# Editing a nanobody against the small subunit of molybdopterin converting factor

The target is the small subunit of a bacterial molybdopterin converting factor.

Target sequence: MIQISFFLYNVLADAVGARQIHKTVPEGTPLLEAIQKLASEYPGAFQTLLLPNGDLSNYLKVFVNGRLVGQPDSRKILRDGDAIMLFPAVSGG

Starting nanobody, numbered sequentially rather than by an antibody scheme: QVQLVESGGGLVQAGGSLRLSCAASGSISKGYVMGWYRQAPGKQRELVAAIDSRGDAVYADSVKGRFTISRDNAKNTVYLQMNSLKPGDTAVYYCNLFNLRGGRVYQYWGQGTQVTVSS

Predicted structure:
């Protein structure tokens, strides 16, 4: 089991009710699966941020340890202590 | 430990341009994310643009094609070039830095700078 941290911003943080969430996940967990697990705990909060098939939408920007992650990198394997920043890229009105 | 100083805000006519600057000082690690957020009265603070330590950037859909974030690593400074400004861009703009150090994330905010776009 490894420890990871999610940092949530803008409408995502408001919908979840937290700006930081710690998670314990199995060793070998891909980044995308960890995001999907988090989203399942807050089903309305990730509306439009994940596609119906569970892939990242263009409206969710993800940084891991300060580096922007593209779609091919969503399958990267997480390491203990990884910091995952979730930025919804939606218009705020 | 980290201080952020914004500048470049002001009053501008619709269609005009402004360039915001944010200088960061203090203990800045190799892994960081800097960005600009904005907050209009009665609205939630929203991401405008962010840039990682490699220079890769993301933008809110409402500003794509009009705003450009860039950085000067020698000065630890990020810039937001704001073109084709609209009244809806009126807000206080905040610089933000996430400093990744020893498996922890430290978040810093500037004081904010007002941008007002008149029609």
């Amino acid at each position: 089991m490894i420890q990871i941290s999610f940092f949530l911003y803008n409408v995502l943080a408001d919908a979840v009710g937290a700006r930081q969430i710690h998670k314990t996940v199995p060793e070998g967990t891909p980044l995308l699966e960890a995001i999907q697990k988090l989203a399942s705990e807050y089903p309305g909060a990730f509306q439009t941020l994940l596609l119906p098939n569970g892939d990242l939408s263009n409206y969710l920007k993800v940084f891991v340890n300060g580096r922007l992650v593209g779609q091919p990198d969503s399958r990267k394997i997480l390491r203990d202590g990884d910091a995952i920043m979730l930025f919804p890229a939606v218009s705020g009105g | 430990q980290v201080q952020l100083v914004e500048s470049g805000g002001g009053l501008v006519q619709a269609g005009g341009s402004l360039r915001l600057s944010c200088a960061a000082s203090g203990s800045i690690s190799k892994g960081y994310v800097m960005g600009w957020y904005r907050q209009a009265p009665g609205k939630q603070r929203e991401l405008v643009a962010a840039i990682d330590s490699r220079g890769d950037a993301v933008y809110a859909d409402s500003v794509k094609g009009r705003f450009t974030i860039s950085r000067d690593n020698a000065k630890n400074t990020v810039y937001l070039q704001m073109n084709s400004l609209k009244p809806g861009d009126t807000a206080v703009y905040y610089c933000n830095l996430f400093n990744l150090r020893g498996g922890r994330v430290y978040q810093y905010w500037g004081q904010g700078t007002q941008v007002t776009v008149s029609s």

All structures and binding effects here are model predictions, and experiments might show otherwise.

## 1. D52T

When D52T is applied, contact with the target should weaken. In the starting design, D52 in CDR2 lies against target F63 and R67 and hydrogen-bonds to the backbone of target L68. The variant cannot be placed reliably on the target. Threonine is branched and uncharged, so it may suit both that bond and the positive R67 less well. The starting design remains the parent sequence, on which further edits are made.

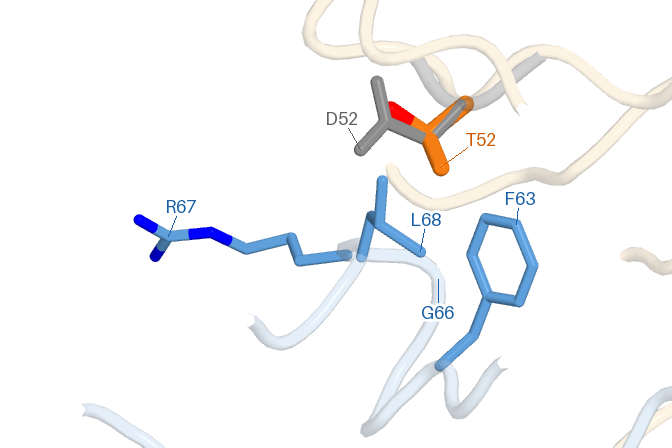
D52T on the parent's pose, with the old side chain gray, the new one orange, and target F63, G66, R67 and L68 blue. These views use one predicted model apiece and draw its polar contacts as dashes; the text goes by what most predictions agree on, which may be fewer bonds.

## 2. S53Y and F98D

The model predicts that S53Y with F98D weakens the interface, and neither is kept. Binder S53 in CDR2 only grazes target G66, whereas F98 in CDR3 rests on target Y9, M85 and F87. No dependable pose emerges for the variant. Putting a charge against this hydrophobic patch is a plausible cost, although the bulkier Y53 may contribute.

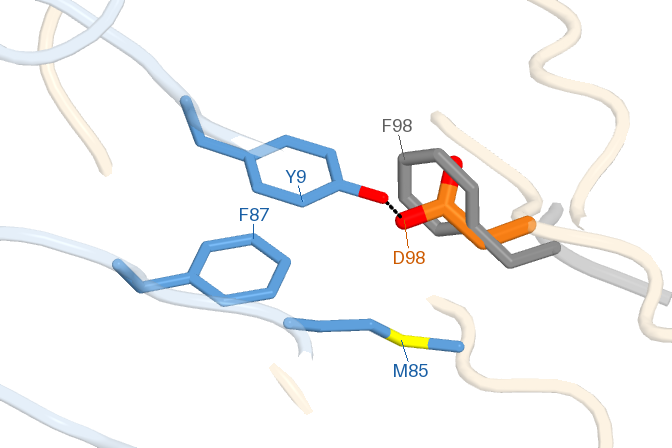
F98D beside target Y9, M85 and F87.

## 3. Y59E and L100M

The predicted effect of Y59E and L100M on binding, judged against the parent sequence, is an improvement. In CDR2, Y59 only brushes target A89, while E59 forms a backbone-to-backbone hydrogen bond with target V90. That bond does not involve the side chain, so glutamate may help indirectly by letting the chains align. In CDR3, M100 lies against target N65 as leucine does. Their contributions cannot be separated, and both edits are carried forward.

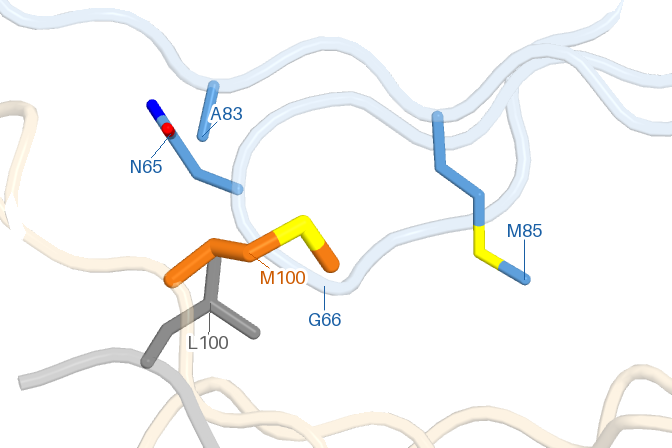
L100M near target N65, G66, A83 and M85.

## 4. M100Q

With M100Q applied, binding is expected to strengthen. The CDR3 residue keeps its contact with target N65, reaches target A83 and gains a hydrogen bond to the backbone of target G81. Glutamine is about as long as methionine but ends in an amide, which probably suits this partly polar surface. Q100 enters the parent sequence.

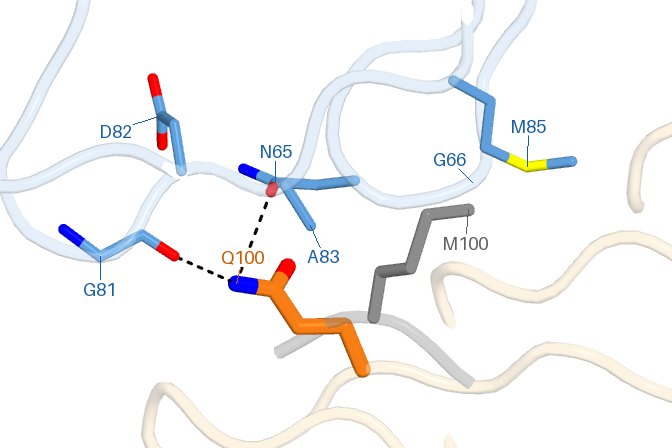
M100Q among target N65, G81, A83 and their neighbours.

## 5. D52E, E59Y and F98L

According to the model, D52E, E59Y and F98L together weaken the interface greatly. In the parent sequence, D52 bonds to the backbone of target L68, E59 bonds to target V90 and G92, and F98 now covers target F7 and M85. The variant has no trustworthy pose and is dropped. A longer acid, a restored tyrosine and a lost aromatic ring disturb separate parts of the interface, and any could be responsible.

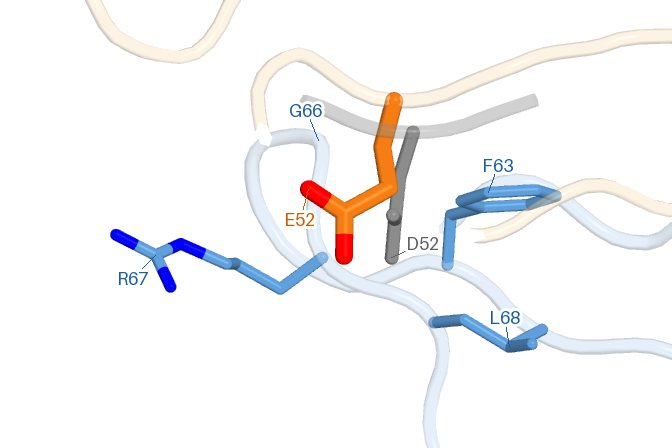
D52E beside target F63, G66, R67 and L68.

## 6. G31E, V58F and E59D

The computed effect of G31E, V58F and E59D on binding is a large reduction, so the parent sequence stands. G31 in CDR1 skims target N65 and G66, while V58 in CDR2 is surrounded by target K61, F63, L68, F87, A89 and V90. Phenylalanine may be too large for that space. However, the variant's placement is uncertain, and the acids at binder positions 31 and 59 could also matter.

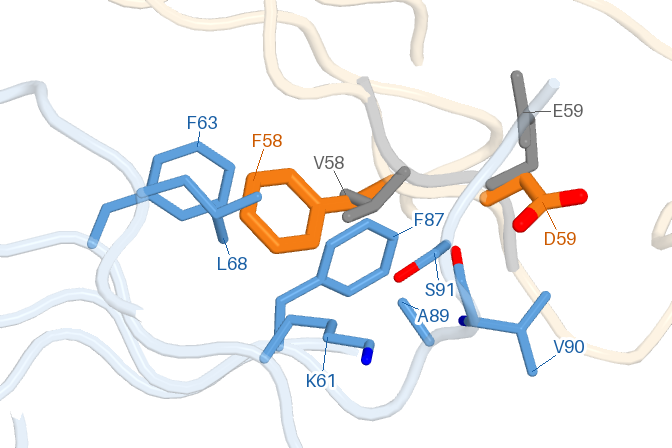
V58F and E59D on the parent's pose, near target K61, F63, L68, F87 and V90.

## 7. A57F and V58N

When A57F and V58N are applied, contact with the target should weaken sharply. Binder A57 in CDR2 shares a backbone hydrogen bond with target G92, and V58 occupies a largely nonpolar site. The model finds no convincing arrangement for the variant. A bulky ring might disturb the backbone pairing, and asparagine might be buried without a hydrogen-bond partner. Both edits are discarded.

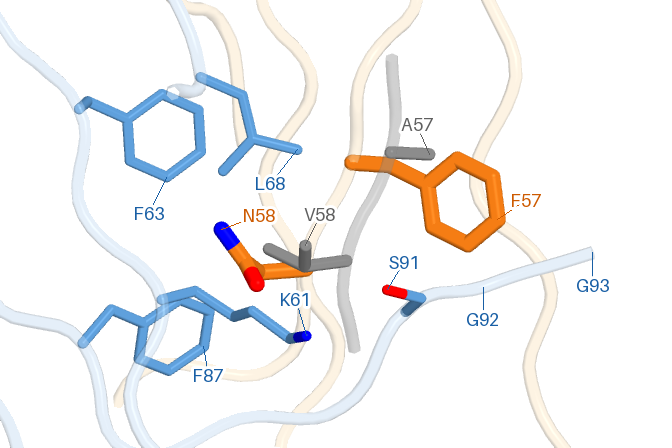
A57F and V58N on the parent's pose, near target K61, F63, F87 and G92.

## 8. E59I and G103F

The model predicts that E59I with G103F weakens the interface severely, and neither is retained. Binder E59 holds the target's C-terminal tail at V90 and G92, while G103 in CDR3 makes only marginal contact with target G81. The new contacts cannot be assigned reliably. Branched isoleucine could upset the pairing with the tail, or losing glycine could restrict the shape of CDR3.

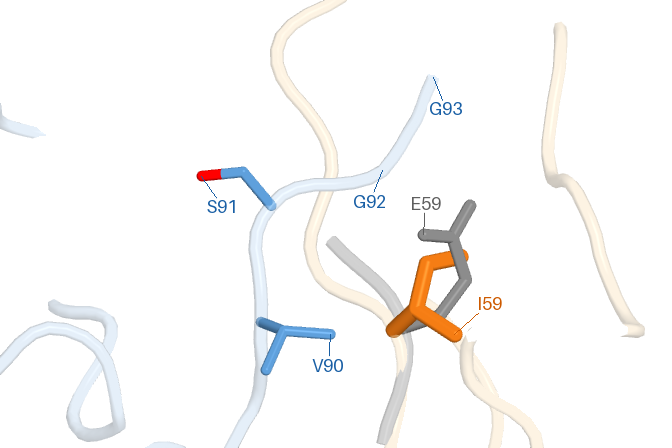
E59I on the parent's pose, alongside target V90, S91, G92 and G93.

## 9. V58A

Judged against the parent sequence, the modelled effect of V58A on binding is an improvement. Alanine keeps valine's contacts with target K61 and F87 but gives up those with F63, L68, A89 and V90. Lost contacts do not explain a gain. One possibility is that a smaller nonpolar side chain relieves crowding between CDR2 and the target. A58 is carried forward.

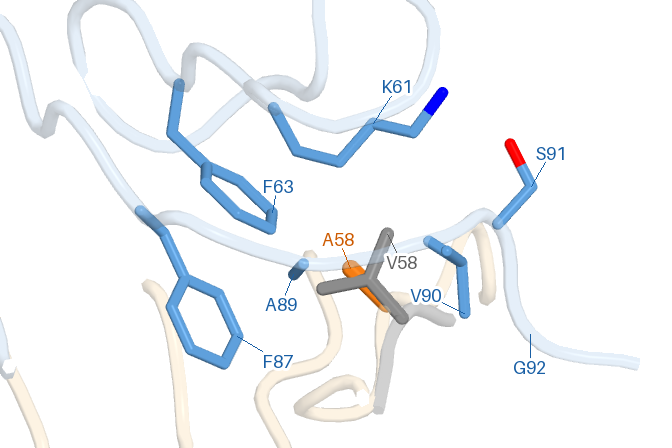
V58A among target K61, F63, F87, A89 and V90.

## 10. G31N and Q100M

When G31N and Q100M are applied, predicted binding should persist about unchanged. Where G31 skims the surface, N31 hydrogen-bonds to target R67. Binder M100 gives up glutamine's bond to the backbone of target G81 and lies against target N65 and A83. The edits may offset each other, or each may matter little. The parent sequence is retained.

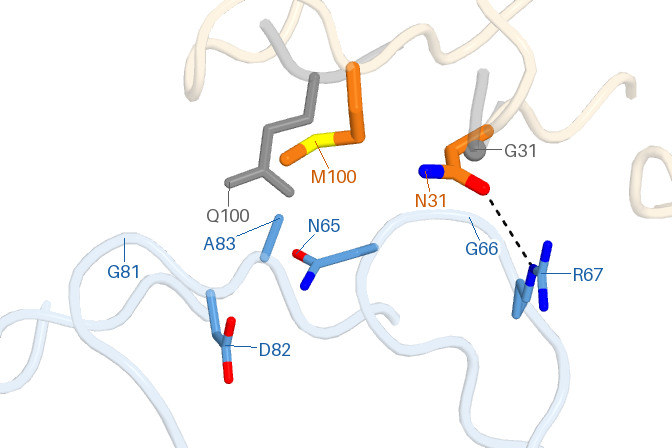
G31N and Q100M near target N65, R67, G81 and A83.

## 11. G31A and F98Q

The model indicates that G31A with F98Q weakens the interface. Binder A31 makes no lasting contact, and Q98 only grazes target Y9, whereas F98 covers target F7, A83 and M85. Elsewhere, binder V33 loses target F63 and M85, and Q100 loses its bond to target G81. This suggests that the ring helps seat neighbouring residues, though G31A may share the blame. Neither edit is kept.

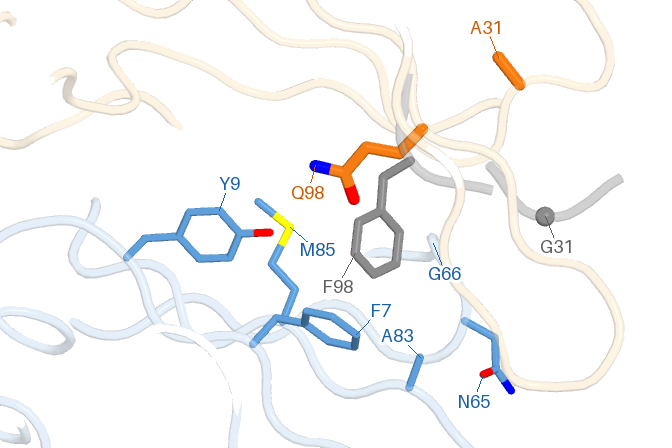
F98Q and G31A with target F7, Y9, N65, G66, A83 and M85.

## 12. A58S

The predicted effect of A58S on binding is a large reduction. The methyl group of binder A58 sits against target K61 and F87, and the serine variant cannot be positioned with confidence. Serine adds only a hydroxyl, which may be costly to strip of water in this enclosed site. Small size alone therefore seems insufficient, and A58 stays.

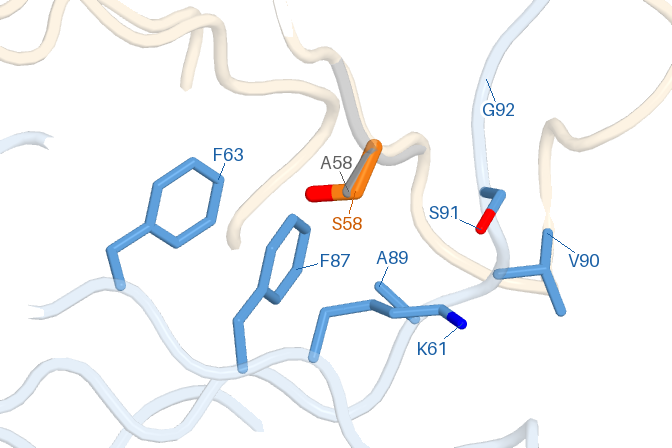
A58S on the parent's pose, near target K61, F63, F87 and V90.

## 13. D52Q

With D52Q applied, contact with the target is expected to weaken greatly. Binder D52 fits against target F63 and R67 while bonding to the L68 backbone, but the variant yields no reliable pose. Glutamine is longer and neutral. Taken with D52T, this suggests that the site needs aspartate's charge, its shape or both, and D52 is retained.

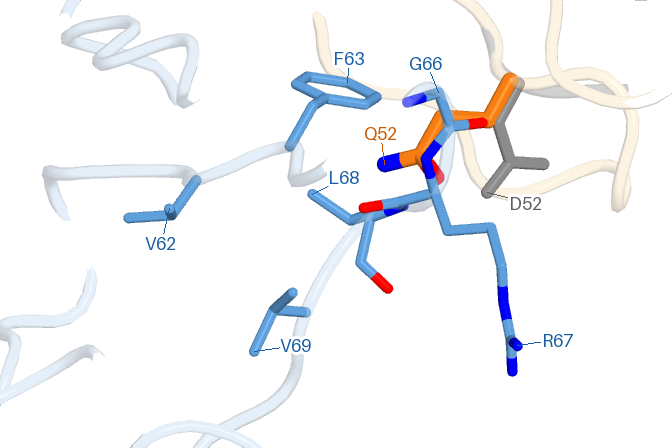
D52Q on the parent's pose, near target F63, G66, R67 and L68.

## 14. S53D and F98V

In the model, S53D with F98V weakens the interface by a wide margin. Binder position 53 goes from a glancing contact with target G66 to a salt bridge with target R67. V98, however, keeps none of phenylalanine's contacts with target F7, A83 and M85. The new charge pair apparently cannot make up for the lost hydrophobic packing, and the variant is set aside.

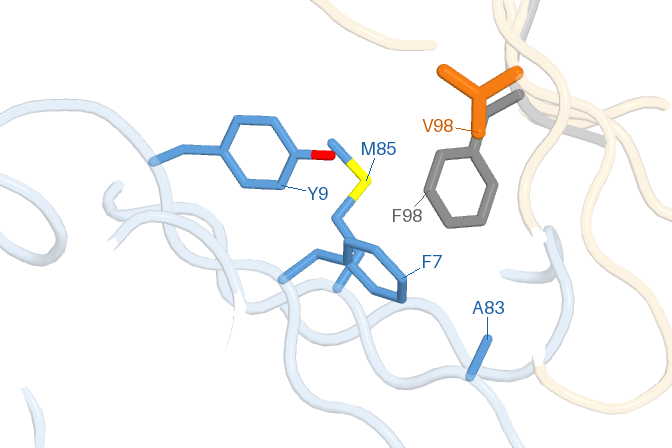
F98V beside target F7, Y9, A83 and M85.

## 15. Y32L

Relative to the parent sequence, the computed effect of Y32L on binding is a reduction. Both tyrosine and leucine at this CDR1 position merely brush target G66, so the contacts do not explain the result. An effect on the binder's own loop shape is possible. The edit is not kept.

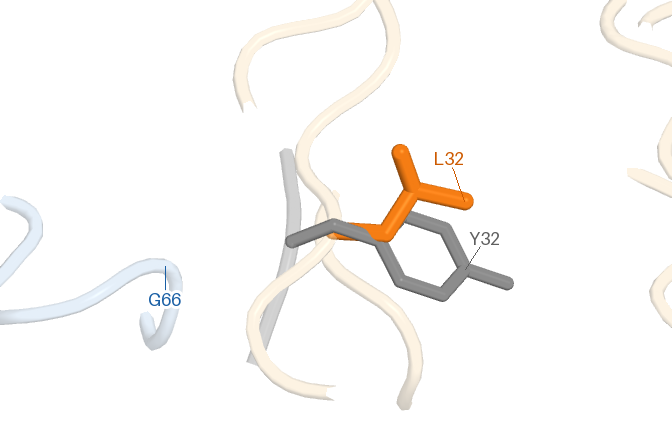
Y32L near target G66.

## 16. G31N, Y32N and N99Q

When G31N, Y32N and N99Q are applied, contact with the target should weaken sharply. Binder G31 and Y32 make only faint contact around target G66, and N99 in CDR3 has no stable target partner. The variant's pose is unresolved, and the old contacts offer no explanation. The edits may alter how CDR1 and CDR3 are supported. The parent sequence stands.

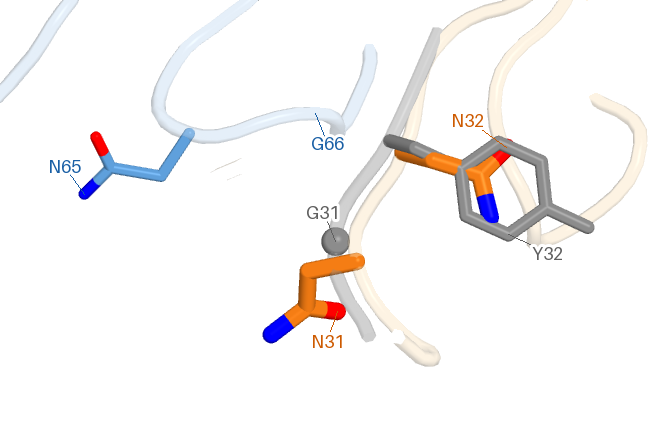
G31N and Y32N on the parent's pose, near target N65 and G66.

## 17. D52I, R54D and V105M

The model predicts that D52I, R54D and V105M weaken the interface severely. Binder D52 and R54 in CDR2 both contact target R67 and bond to the L68 backbone, while V105 in CDR3 meets target F7. R54D would remove a positive charge close to R67, but isoleucine cannot reproduce aspartate's polar interactions. With no credible pose for the variant, the cause remains open, and all the edits are dropped.

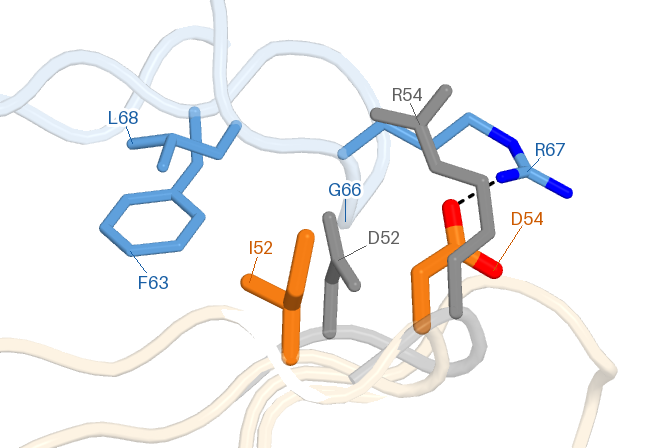
D52I and R54D beside target F63, G66, R67 and L68.

## 18. G31Y

The expected effect of G31Y on binding is a large reduction. Binder G31 lightly touches target N65 and G66, whereas tyrosine finds no consistent contact. So small a loss hardly accounts for the outcome. The large ring may instead change the shape of CDR1 or the binder's approach to the target. G31 stays.

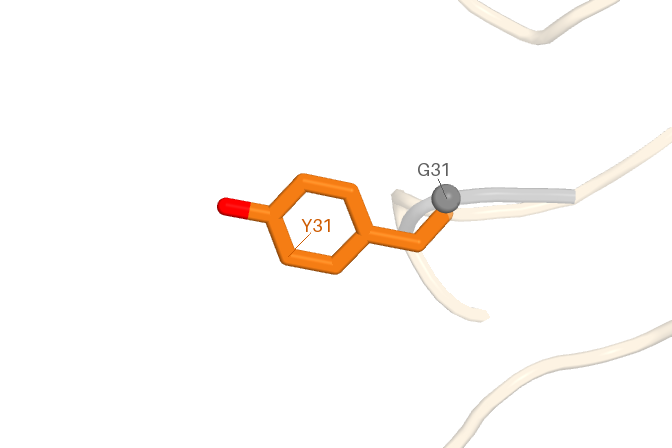
G31Y with the parent binder laid onto the variant's pose, where no target residue is close enough to be drawn.

## 19. Y32N, F98W and Q100M

When Y32N, F98W and Q100M are applied, predicted binding should strengthen. Binder W98 keeps phenylalanine's contacts with target F7, A83 and M85 and extends to N65 and G66. M100 trades the bond to target G81 for packing against target N65 and A83, while N32, like tyrosine, only grazes target G66. The broader ring is a plausible source of the gain, but no variant isolates it. All three edits are carried forward.

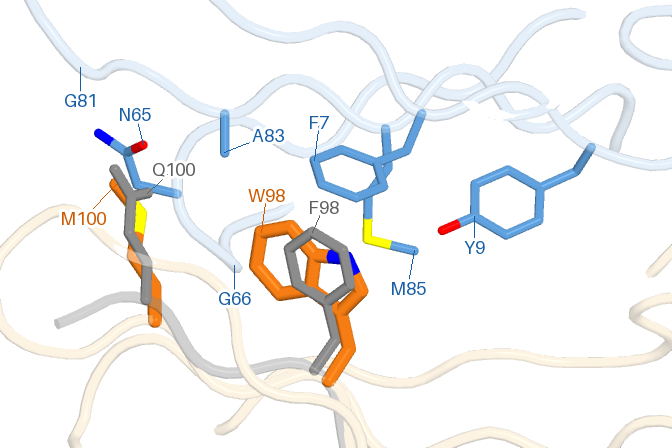
F98W and Q100M among target F7, N65, G66, G81, A83 and M85.

## The final design

Variant 19 is the best design overall. It differs from the start by Y32N, V58A, Y59E, F98W and L100M. Its predicted binding is far better than that of the starting nanobody, and its interface is modelled with confidence.

Final sequence: QVQLVESGGGLVQAGGSLRLSCAASGSISKGNVMGWYRQAPGKQRELVAAIDSRGDAAEADSVKGRFTISRDNAKNTVYLQMNSLKPGDTAVYYCNLWNMRGGRVYQYWGQGTQVTVSS

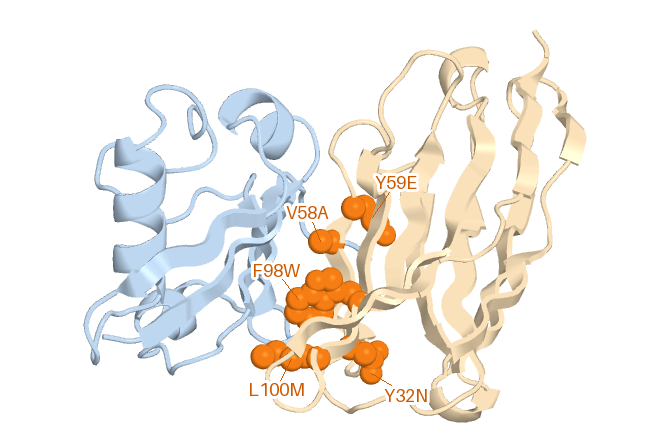
The final complex, with the target pale blue, the binder pale orange and the side chains that differ from the start as orange spheres.

## What the target wants from a binder

The predictions favor a large aromatic residue at binder position 98, covering target F7, A83 and M85, with nonpolar V33 and V105 supporting the same patch. Every variant with a nonaromatic residue at 98 fares worse, although each carries other edits. At position 100, a long unbranched side chain suits target N65 and A83. Glutamine beats methionine in the direct comparison, but only methionine is tried alongside W98.

In CDR2, the predictions favor aspartate at 52, next to target R67 and the L68 backbone, and a small nonpolar residue at 58, facing target K61, F63 and F87. Alanine does better there than valine and far better than serine. The backbones of binder A57 and E59 pair with target G92 and V90, and variants that replace either do poorly, though never as single edits. Framework residues Y37, L47, A60 and K64 extend the modelled interface over target Y9, F87 and V90, but their alternatives are untested.

The predictions argue against replacing D52, putting a polar or bulky group at 58, or removing the ring at 98. Tyrosine at 31 and leucine at 32 are also disfavored, so a position with little target contact is not necessarily free to change.